# Reading a nanobody interface through its variants

Target sequence: MTEQPTHQTAVETDHYAEEAPLTYLFGDSARVKIIGAFISERGRDISVSEVSRLAGVARSTVYNNIDTLERLDVIKHTRDIEGGHSPLYQFNDDSELGELLYRLEGVSLQKLIDEDYLG

Starting nanobody sequence: QVQLVESGGGSVQAGGSLRLSCAASGSISRGYVVGWFRQAPGKEREGVAALFIQPGVTYYADSVKGRFTVSLDNAKNTVYLQMNSLKPEDTALYYCAAKRRAYKGVPTPESYAYWGQGTQVTVSA

Here is the predicted structure of the unmutated complex.
């Protein structure tokens, strides 16, 4: 069963970071899901609206978390669009915290796969 | 939208090797899992291998561990299944499939949204 236009996914949700691997380690708080969304979109500049969609949290919730994540160097502001009104952010895997979170997410994912297939 | 096209199937003697390719179009590189499935006549479709595009984590069914390897060529947006030490029981129609990233349902065909048409692999004794 394969058919997919660019903006429509018949059997998938855009909220895929709601089940991000780190939520199984730390709980499914909004902050953990937001981190998961950034890790999953590593290498892309993404907007607050995109993070909101991917993490399945309100835009206001993303705004409440962005400052802390940026100050901790987990994410970085990369550029603005629409005349400076729409900031874009990227996961910061150049920082020590970013590197460790990315590695932790990968190890957690492998563990979840191993347990799911053994269970 | 994601479109998947398999290639590389064929006939080979037991002990031989084949490499299957799954060329993807569209936005598959992030947040996706690419899985390889196979179906022999009269049997259910079964998961063989899978690759989480990021961070490159892999899954293999027990029957193929150590013999099959999945990999990604980012430049070509293509996932490969290298099949070594092939056995007659590996004979099947092989499919690649894709889904948004989730750890659950990796070997489960019903969790995958996008499918290729399949490529036949035949291993003779």
């Amino acid at each position: 069963m394969t058919e997919q236009p660019t903006h429509q996914t018949a059997v998938e949700t855009d909220h895929y970071a709601e089940e991000a691997p780190l939520t199984y380690l730390f709980g499914d708080s909004a902050r953990v899901k937001i981190i998961g969304a950034f890790i999953s979109e590593r290498g892309r500049d993404i907007s607050v609206s995109e993070v909101s969609r991917l993490a399945g949290v309100a835009r206001s919730t993303v705004y409440n978390n962005i400052d802390t994540l940026e100050r901790l160097d987990v994410i970085k502001h990369t550029r603005d669009i629409e005349g400076g009104h729409s900031p874009l952010y990227q996961f910061n895997d150049d920082s020590e915290l970013g590197e460790l979170l990315y590695r932790l997410e990968g190890v957690s994912l492998q563990k979840l796969i191993d347990e799911d297939y053994l269970g | 939208q994601v479109q998947l096209v398999e290639s590389g199937g064929g006939s080979v003697q037991a002990g031989g090797s084949l490499r299957l390719s799954c060329a993807a179009s569209g936005s598959i590189s992030r947040g996706y899992v690419v899985g390889w499935f196979r179906q022999a006549p009269g049997k259910e479709r079964e998961g063989v291998a899978a690759l989480f595009i990021q961070p490159g984590v892999t899954y293999y069914a027990d029957s193929v561990k150590g013999r099959f390897t999945v990999s990604l060529d980012n430049a070509k947006n293509t996932v490969y299944l290298q099949m070594n030490s092939l056995k007659p029981e590996d004979t099947a129609l092989y499919y690649c499939a894709a889904k948004r990233r989730a750890y659950k349902g990796v070997p489960t065909p019903e969790s995958y949204a996008y499918w290729g048409q399949g490529t036949q692999v035949t291993v003779s004794a």

The target is an HTH iclR-type domain-containing protein from Halobacteria. Its binding site combines a largely hydrophobic helical surface, including Tyr102, Leu109, Leu112 and Ile113, with polar residues such as Ser40 and Glu105 and with neighboring loops. The starting nanobody meets it mainly through the binding loops CDR2 and CDR3. Residues are numbered sequentially along each chain, without an antibody numbering scheme.

Every verdict on binding here, like every structure, comes from computation rather than measurement. Each variant is compared with the parent sequence, meaning the best design so far, and takes its place only by ranking better. All replacements are in the binder.

## 1. Position 52

Problem: Phe52 in CDR2 rests against target Leu109 and Ile113. What does Phe52 to Tyr do?

Solution: The variant ranks about level with the parent sequence, which stays. Tyrosine keeps both contacts, probably because the ring is preserved. The pose shifts, and among other changes binder Gln54 gains a hydrogen bond to target Arg42 while binder Arg100 loses its salt bridge to target Asp14.

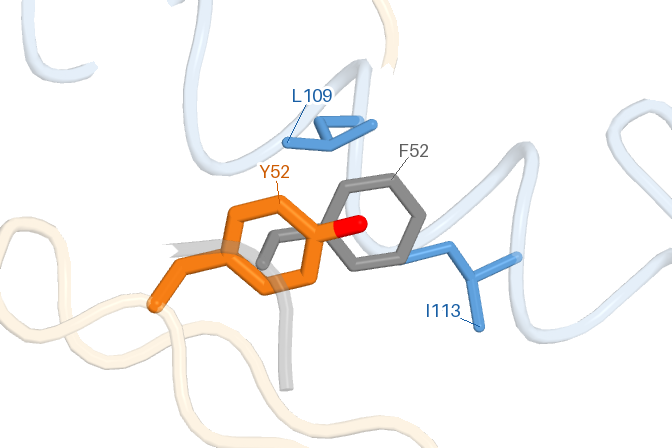
Phe52 to Tyr beside target Leu109 and Ile113, with the old side chain gray, the new one orange and target residues blue. These views use one predicted model apiece and draw its polar contacts as dashes; the text goes by what most predictions agree on, which may be fewer bonds.

## 2. Positions 54 and 104

Problem: Gln54 in CDR2 grazes target Ile39, Arg42 and Tyr102, and Lys104 in CDR3 grazes target Tyr24. How do Gln54 to Tyr and Lys104 to Trp fare together?

Solution: Predicted affinity decreases, and no reliable pose emerges. Bulky rings may fit poorly where flexible polar chains sat, though neither replacement can be singled out.

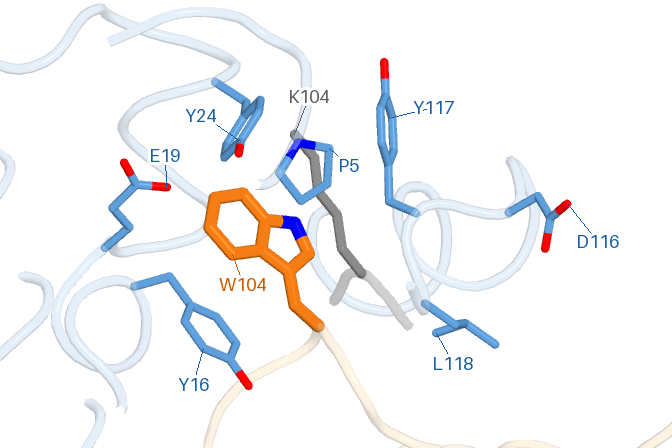
Lys104 to Trp, with target Glu19, Tyr24 and Tyr117.

## 3. Position 113

Problem: Ala113 in CDR3 touches target Val11. What follows from Ala113 to Asp?

Solution: The ranking is essentially unchanged, so alanine stays. Aspartate finds no lasting partner, and the pose shifts to bring binder Tyr103 and Gly105 against target Leu118. The original contact seems dispensable.

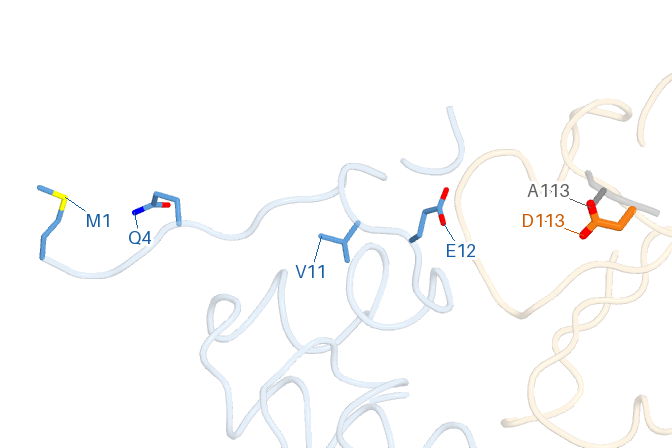
Ala113 to Asp, with target Val11 and Glu12.

## 4. Positions 30 and 57

Problem: Arg30 in CDR1 brushes target Ser40, Arg42 and Gly43, while Val57 in CDR2 lies against target Leu109 and Gln110. What happens with Arg30 to Leu and Val57 to Asp?

Solution: The variant is predicted to bind much more weakly, and its placement is uncertain. Burying a charge beside target Leu109 is a plausible cost, but the two effects are not separated.

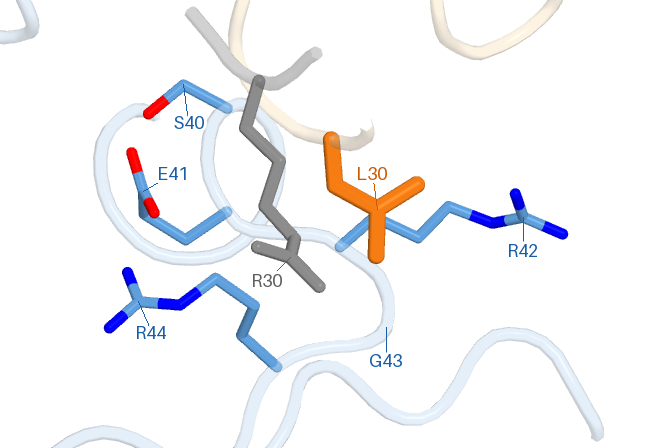
Arg30 to Leu, with target Ser40, Arg42 and Gly43.

## 5. Position 104

Problem: Lys104 makes only glancing contact with target Tyr24. How does Lys104 to Phe compare?

Solution: It ranks lower and yields no dependable pose. As with tryptophan in variant 2, an aromatic ring seems ill suited here, although lysine's light contact does not explain why.

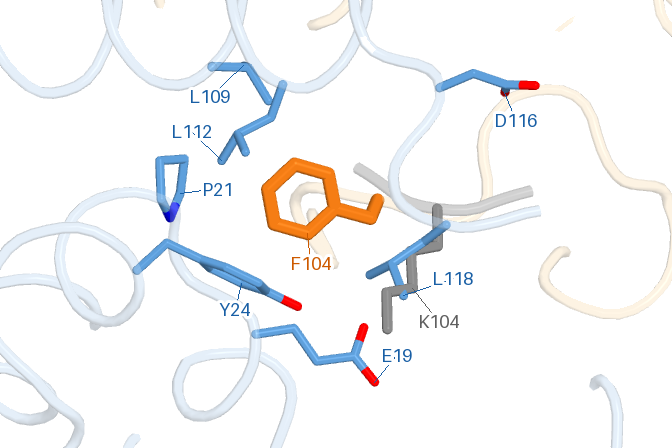
Lys104 to Phe, with target Glu19, Pro21 and Tyr24.

## 6. Positions 103, 106 and 114

Problem: In CDR3, Tyr103 hydrogen-bonds to target Tyr24 and nestles against it and Leu112. Binder Val106 meets target Tyr117, and binder Tyr114 skims target Glu12. What comes of Tyr103 to Asn, Val106 to Asn and Tyr114 to Leu?

Solution: Predicted affinity decreases sharply, with no trustworthy model of the complex. Asparagine is small and polar, so the loop probably loses hydrophobic contact, though any of the three could contribute.

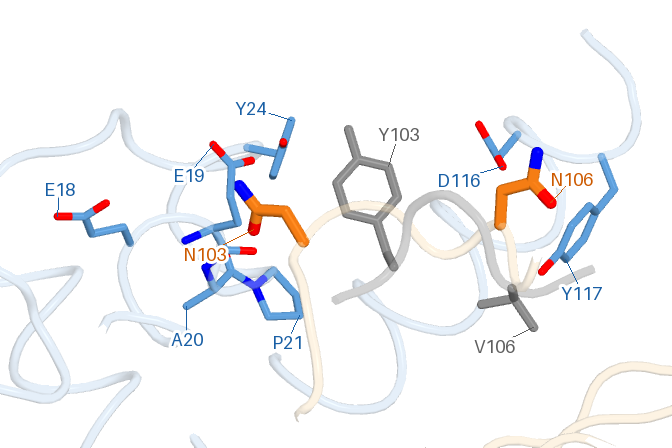
Tyr103 to Asn and Val106 to Asn, laid onto the parent's pose near target Tyr24 and Tyr117.

## 7. Position 52

Problem: The ring of Phe52 spans target Leu109 and Ile113. What is the effect of Phe52 to Val?

Solution: This single replacement is predicted to destabilize the complex greatly, leaving the pose unresolved. Since tyrosine is tolerated in the same parent sequence, the position probably needs the reach and broad face of a ring. Being hydrophobic is not enough.

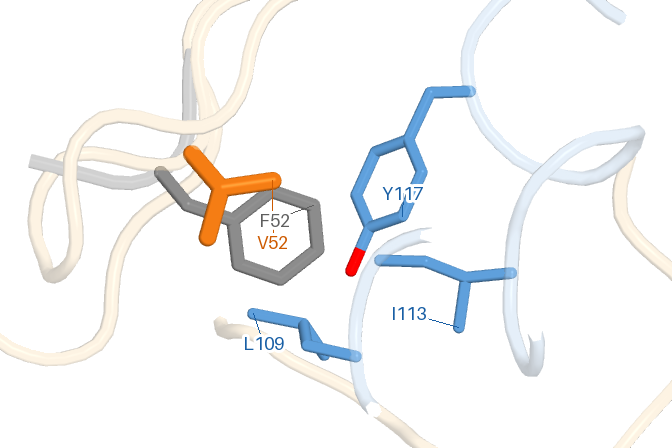
Phe52 to Val, with target Leu109, Ile113 and Tyr117.

## 8. Positions 106 and 114

Problem: Binder Val106 leans on target Tyr117, and binder Tyr114 only just reaches target Glu12. How does the design respond to Val106 to Pro and Tyr114 to Val?

Solution: It ranks far worse and cannot be placed with confidence. Proline may distort CDR3, or the tyrosine may support the loop's shape. Variant 6 also changes both positions, so their roles remain entangled.

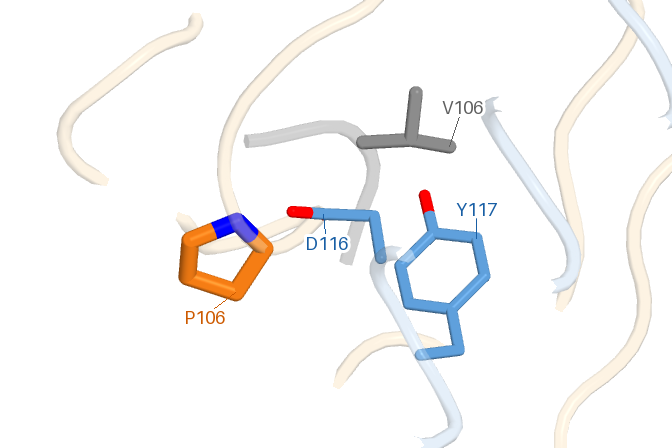
Val106 to Pro, laid onto the parent's pose near target Asp116 and Tyr117.

## 9. Positions 55 and 59

Problem: In CDR2, Pro55 sits against target Tyr102 and Leu109, and Tyr59 covers target Ile113 and Tyr117. What do Pro55 to Thr and Tyr59 to Asn do?

Solution: Much weaker binding is predicted, without a settled pose. The pair removes proline's rigidity and tyrosine's broad surface, and either may matter along this hydrophobic helix.

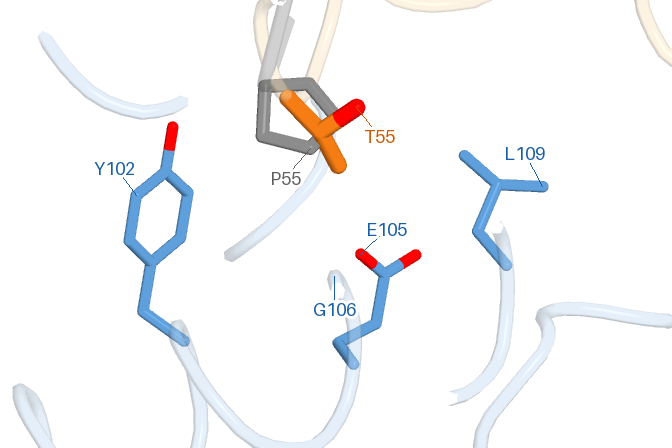
Pro55 to Thr, with target Tyr102, Gly106 and Leu109.

## 10. Position 103

Problem: Binder Tyr103 contacts target Tyr24 and Leu112, with a hydrogen bond to the former. What results from Tyr103 to Ile?

Solution: Predicted affinity increases, and this variant becomes the parent sequence. Isoleucine settles among target Pro21, Tyr24, Leu109, Leu112, Tyr117 and Leu118, and its backbone hydrogen-bonds to that of target Glu19. Binder Tyr59 and Gly105 also engage target Leu118. A compact, branched hydrophobe apparently fits this pocket well enough to outweigh losing both the tyrosine's hydrogen bond and the salt bridge from binder Arg100 to target Asp14.

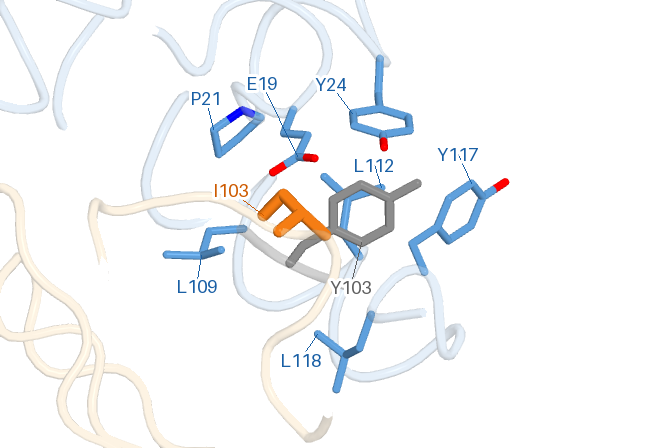
Tyr103 to Ile, with target Pro21, Tyr24, Leu112 and Leu118.

## 11. Position 30

Problem: Binder Arg30 now lies close to target Arg42, another positive charge. What does Arg30 to Lys change?

Solution: The rank holds about steady, and the parent sequence is kept. Lysine leaves the like charges side by side, so any repulsion presumably persists. Binder Gln54 gains a hydrogen bond to target Arg42, while contacts with target Glu12 and a hydrogen bond to target Ser40 disappear.

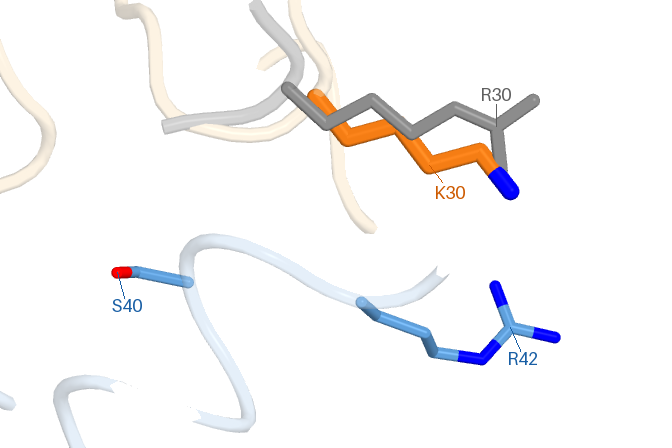
Arg30 to Lys, with target Ser40 and Arg42.

## 12. Positions 54, 99 and 100

Problem: Binder Gln54 hydrogen-bonds to the backbone of target Ile39 and touches Arg42 and Tyr102. In CDR3, Lys99 has no consistent partner, while Arg100 meets target Glu12 and Tyr16 and forms a salt bridge with Glu41. How do Gln54 to Pro, Lys99 to Phe and Arg100 to Tyr fare?

Solution: The variant ranks far lower, and no convincing pose is found. The hydrogen bond and salt bridge can no longer form as before, and proline may strain CDR2. The result cannot be assigned to any one replacement.

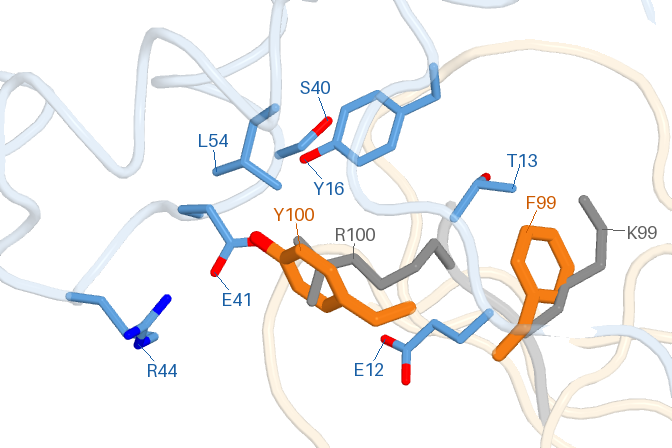
Arg100 to Tyr and Lys99 to Phe, laid onto the parent's pose near target Glu12, Tyr16 and Glu41.

## 13. Positions 58 and 107

Problem: Thr58 in CDR2 grazes target Ile113, and Pro107 in CDR3 rests on target Leu118. What follows from Thr58 to Ser and Pro107 to Arg?

Solution: Predicted affinity is about the same, and neither replacement is kept. Serine retains the light touch, and arginine forms a salt bridge with target Asp116. That gain may be offset by lost contacts, including those with target Thr9, Ala10 and Leu118.

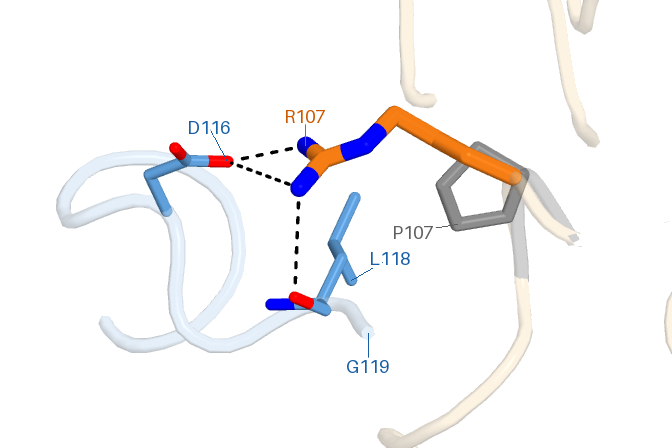
Pro107 to Arg, with target Asp116 and Leu118.

## 14. Positions 101 and 103

Problem: Arg101 in CDR3 hydrogen-bonds to target Ser40 and pairs with target Glu105, while binder Ile103 fills the pocket around target Tyr24 and Leu112. What happens with Arg101 to Tyr and Ile103 to Ser?

Solution: The pair is predicted to destabilize the complex severely, and the binder's position becomes uncertain. Tyrosine cannot form the salt bridge, and serine offers little to a hydrophobic pocket. Either loss could be responsible.

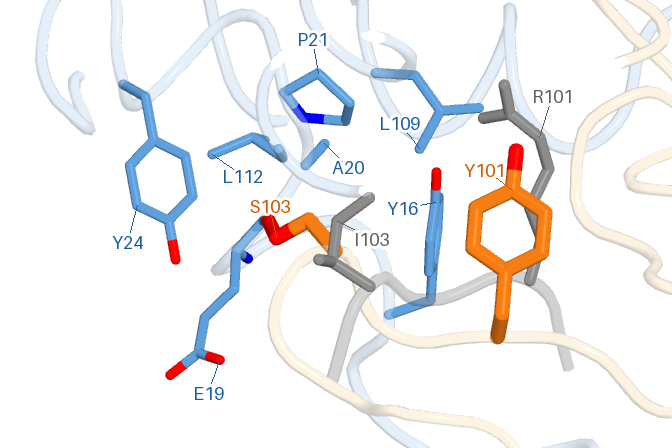
Ile103 to Ser and Arg101 to Tyr, with target Tyr16, Tyr24 and Leu112.

## 15. Position 52

Problem: Binder Phe52 still contacts target Leu109 and Ile113. How does Phe52 to Tyr fare in a parent sequence carrying Ile103?

Solution: Here it is predicted to bind more weakly, so phenylalanine stays. The ring keeps its contacts and binder Gln54 gains a hydrogen bond to target Arg42. However, binder Ile103 loses target Leu109 and Leu118, and binder Arg101 loses its hydrogen bond to target Ser40. The hydroxyl, neutral in variant 1, may disturb the fit that isoleucine brings.

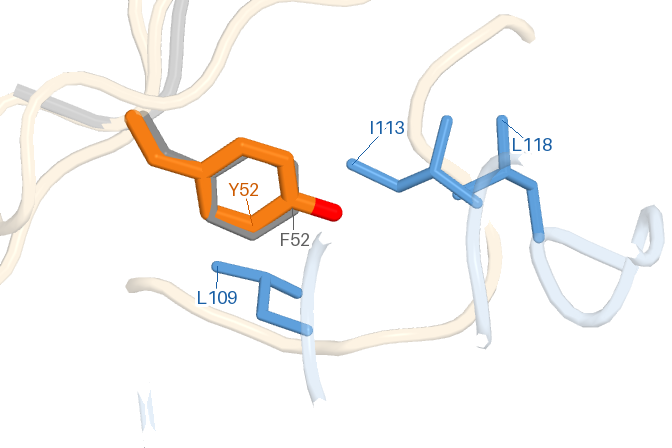
Phe52 to Tyr, with target Leu109, Ile113 and Leu118.

## 16. Positions 30, 31 and 100

Problem: In CDR1, Arg30 sits near target Arg42, and Gly31 shares a backbone hydrogen bond with target Ser40. Binder Arg100 touches target Glu12 and Tyr16 and pairs with Glu41. What comes of Arg30 to Gly, Gly31 to Arg and Arg100 to His?

Solution: The variant is predicted to bind more tightly and becomes the parent sequence. Binder Arg31 takes over the salt bridge to target Glu41, despite lying near target Arg44, and binder His100 keeps the contact with target Tyr16. Binder Gly30 merely skims target Ser40. Relieving repulsion at target Arg42 while preserving the salt bridge may explain the gain, even with contacts to target Ala10 and Glu12 lost, but credit belongs to the set.

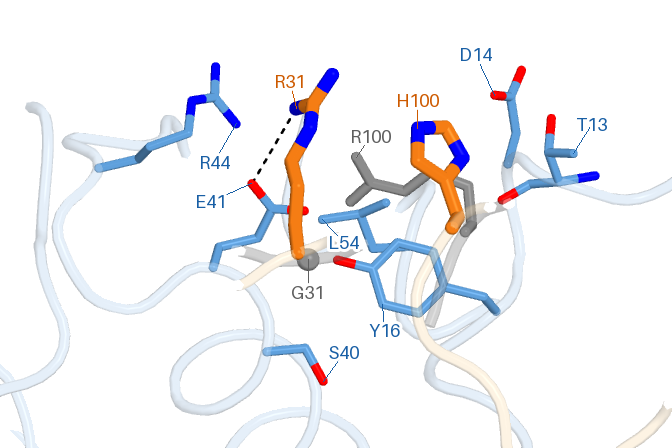
Arg100 to His and Gly31 to Arg, with target Tyr16, Glu41 and Arg44.

## 17. Positions 100 and 113

Problem: Binder His100 lies against target Tyr16, and binder Ala113 now has no stable partner. What do His100 to Tyr and Ala113 to Val do?

Solution: The variant ranks higher, and both replacements enter the parent sequence. Tyrosine maintains the contact with target Tyr16, the new valine finds no steady partner, and binder Val57 gains target Gly106. A larger ring may cover target Tyr16 better, though an indirect effect of valine is possible. Tyr100 also appears in variant 12, but with different companions and without binder Arg31 to pair with target Glu41.

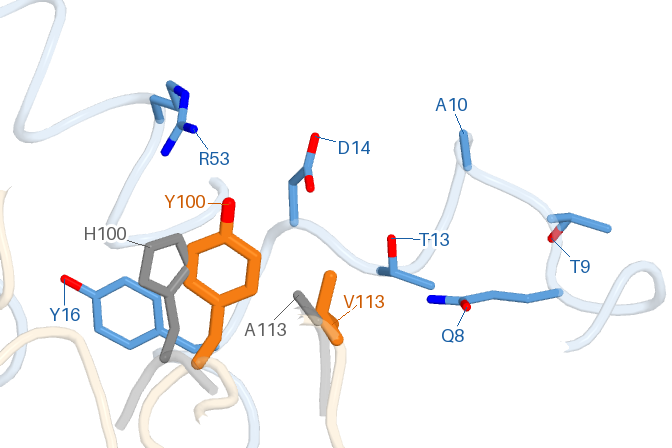
His100 to Tyr and Ala113 to Val, with target Thr9, Ala10 and Tyr16.

## 18. Positions 100 and 102

Problem: In CDR3, Tyr100 contacts target Tyr16, and Ala102 contacts target Glu19. How do Tyr100 to Arg and Ala102 to Ser compare?

Solution: Predicted affinity decreases, so the parent sequence stands. Arginine touches target Tyr16 without recovering its salt bridge, and serine leaves target Glu19 to brush Tyr16. CDR1 loses hydrogen bonds to target Ser40 and Glu41, although binder Gln54 gains one to target Arg42. With binder Arg31 already serving target Glu41, another arginine may be unhelpful, but serine could equally be the cause.

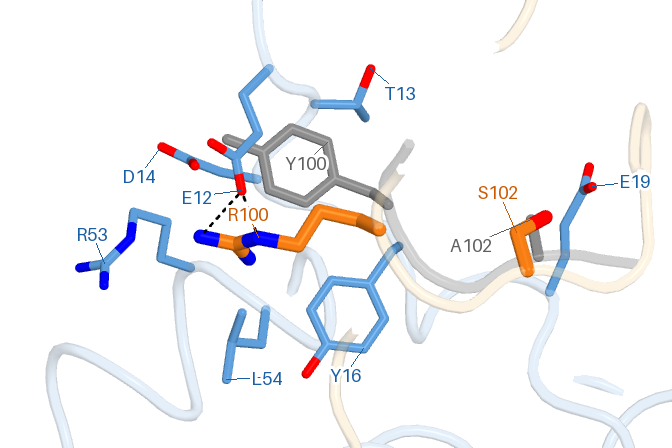
Tyr100 to Arg and Ala102 to Ser, with target Tyr16 and Glu19.

## The resulting design

Variant 17 is the best overall: QVQLVESGGGSVQAGGSLRLSCAASGSISGRYVVGWFRQAPGKEREGVAALFIQPGVTYYADSVKGRFTVSLDNAKNTVYLQMNSLKPEDTALYYCAAKYRAIKGVPTPESYVYWGQGTQVTVSA

It carries Arg30 to Gly, Gly31 to Arg, Arg100 to Tyr, Tyr103 to Ile and Ala113 to Val. It ranks far better than the starting nanobody, and its interface is predicted with confidence.

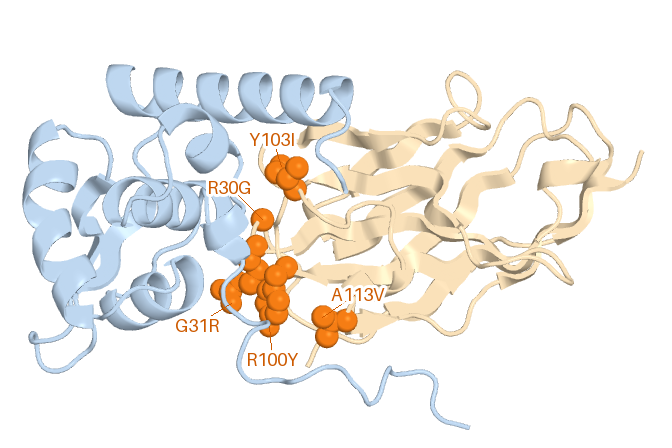
The whole final complex, with the target pale blue, the binder pale orange and side chains that differ from the start as orange spheres.

## What this target wants from a binder

The predictions favor hydrophobic side chains of the right shape. The clearest evidence, from single replacements, is for binder Phe52 against target Leu109 and Ile113, and for binder Ile103 in the pocket of target Tyr24, Leu112, Tyr117 and Leu118. Binder Pro55, Val57, Tyr59 and Val106 extend this surface, though they are tested only in combinations.

Around that core, the models favor well-placed charges. In the final design, binder Arg31 pairs with target Glu41 and Glu50, and binder Arg101 with target Glu105. Binder Gly30 hydrogen-bonds to the backbone of target Ser40, binder Gln54 hydrogen-bonds to target Tyr102, and binder Tyr100 lies against target Tyr16. These preferences also rest on combined replacements.

The predictions argue against shrinking binder Phe52, adding a hydroxyl to it once Ile103 is present, or placing an aromatic ring at binder position 104. More tentatively, they disfavor small polar or charged residues in the hydrophobic core and new prolines at binder positions 54 and 106.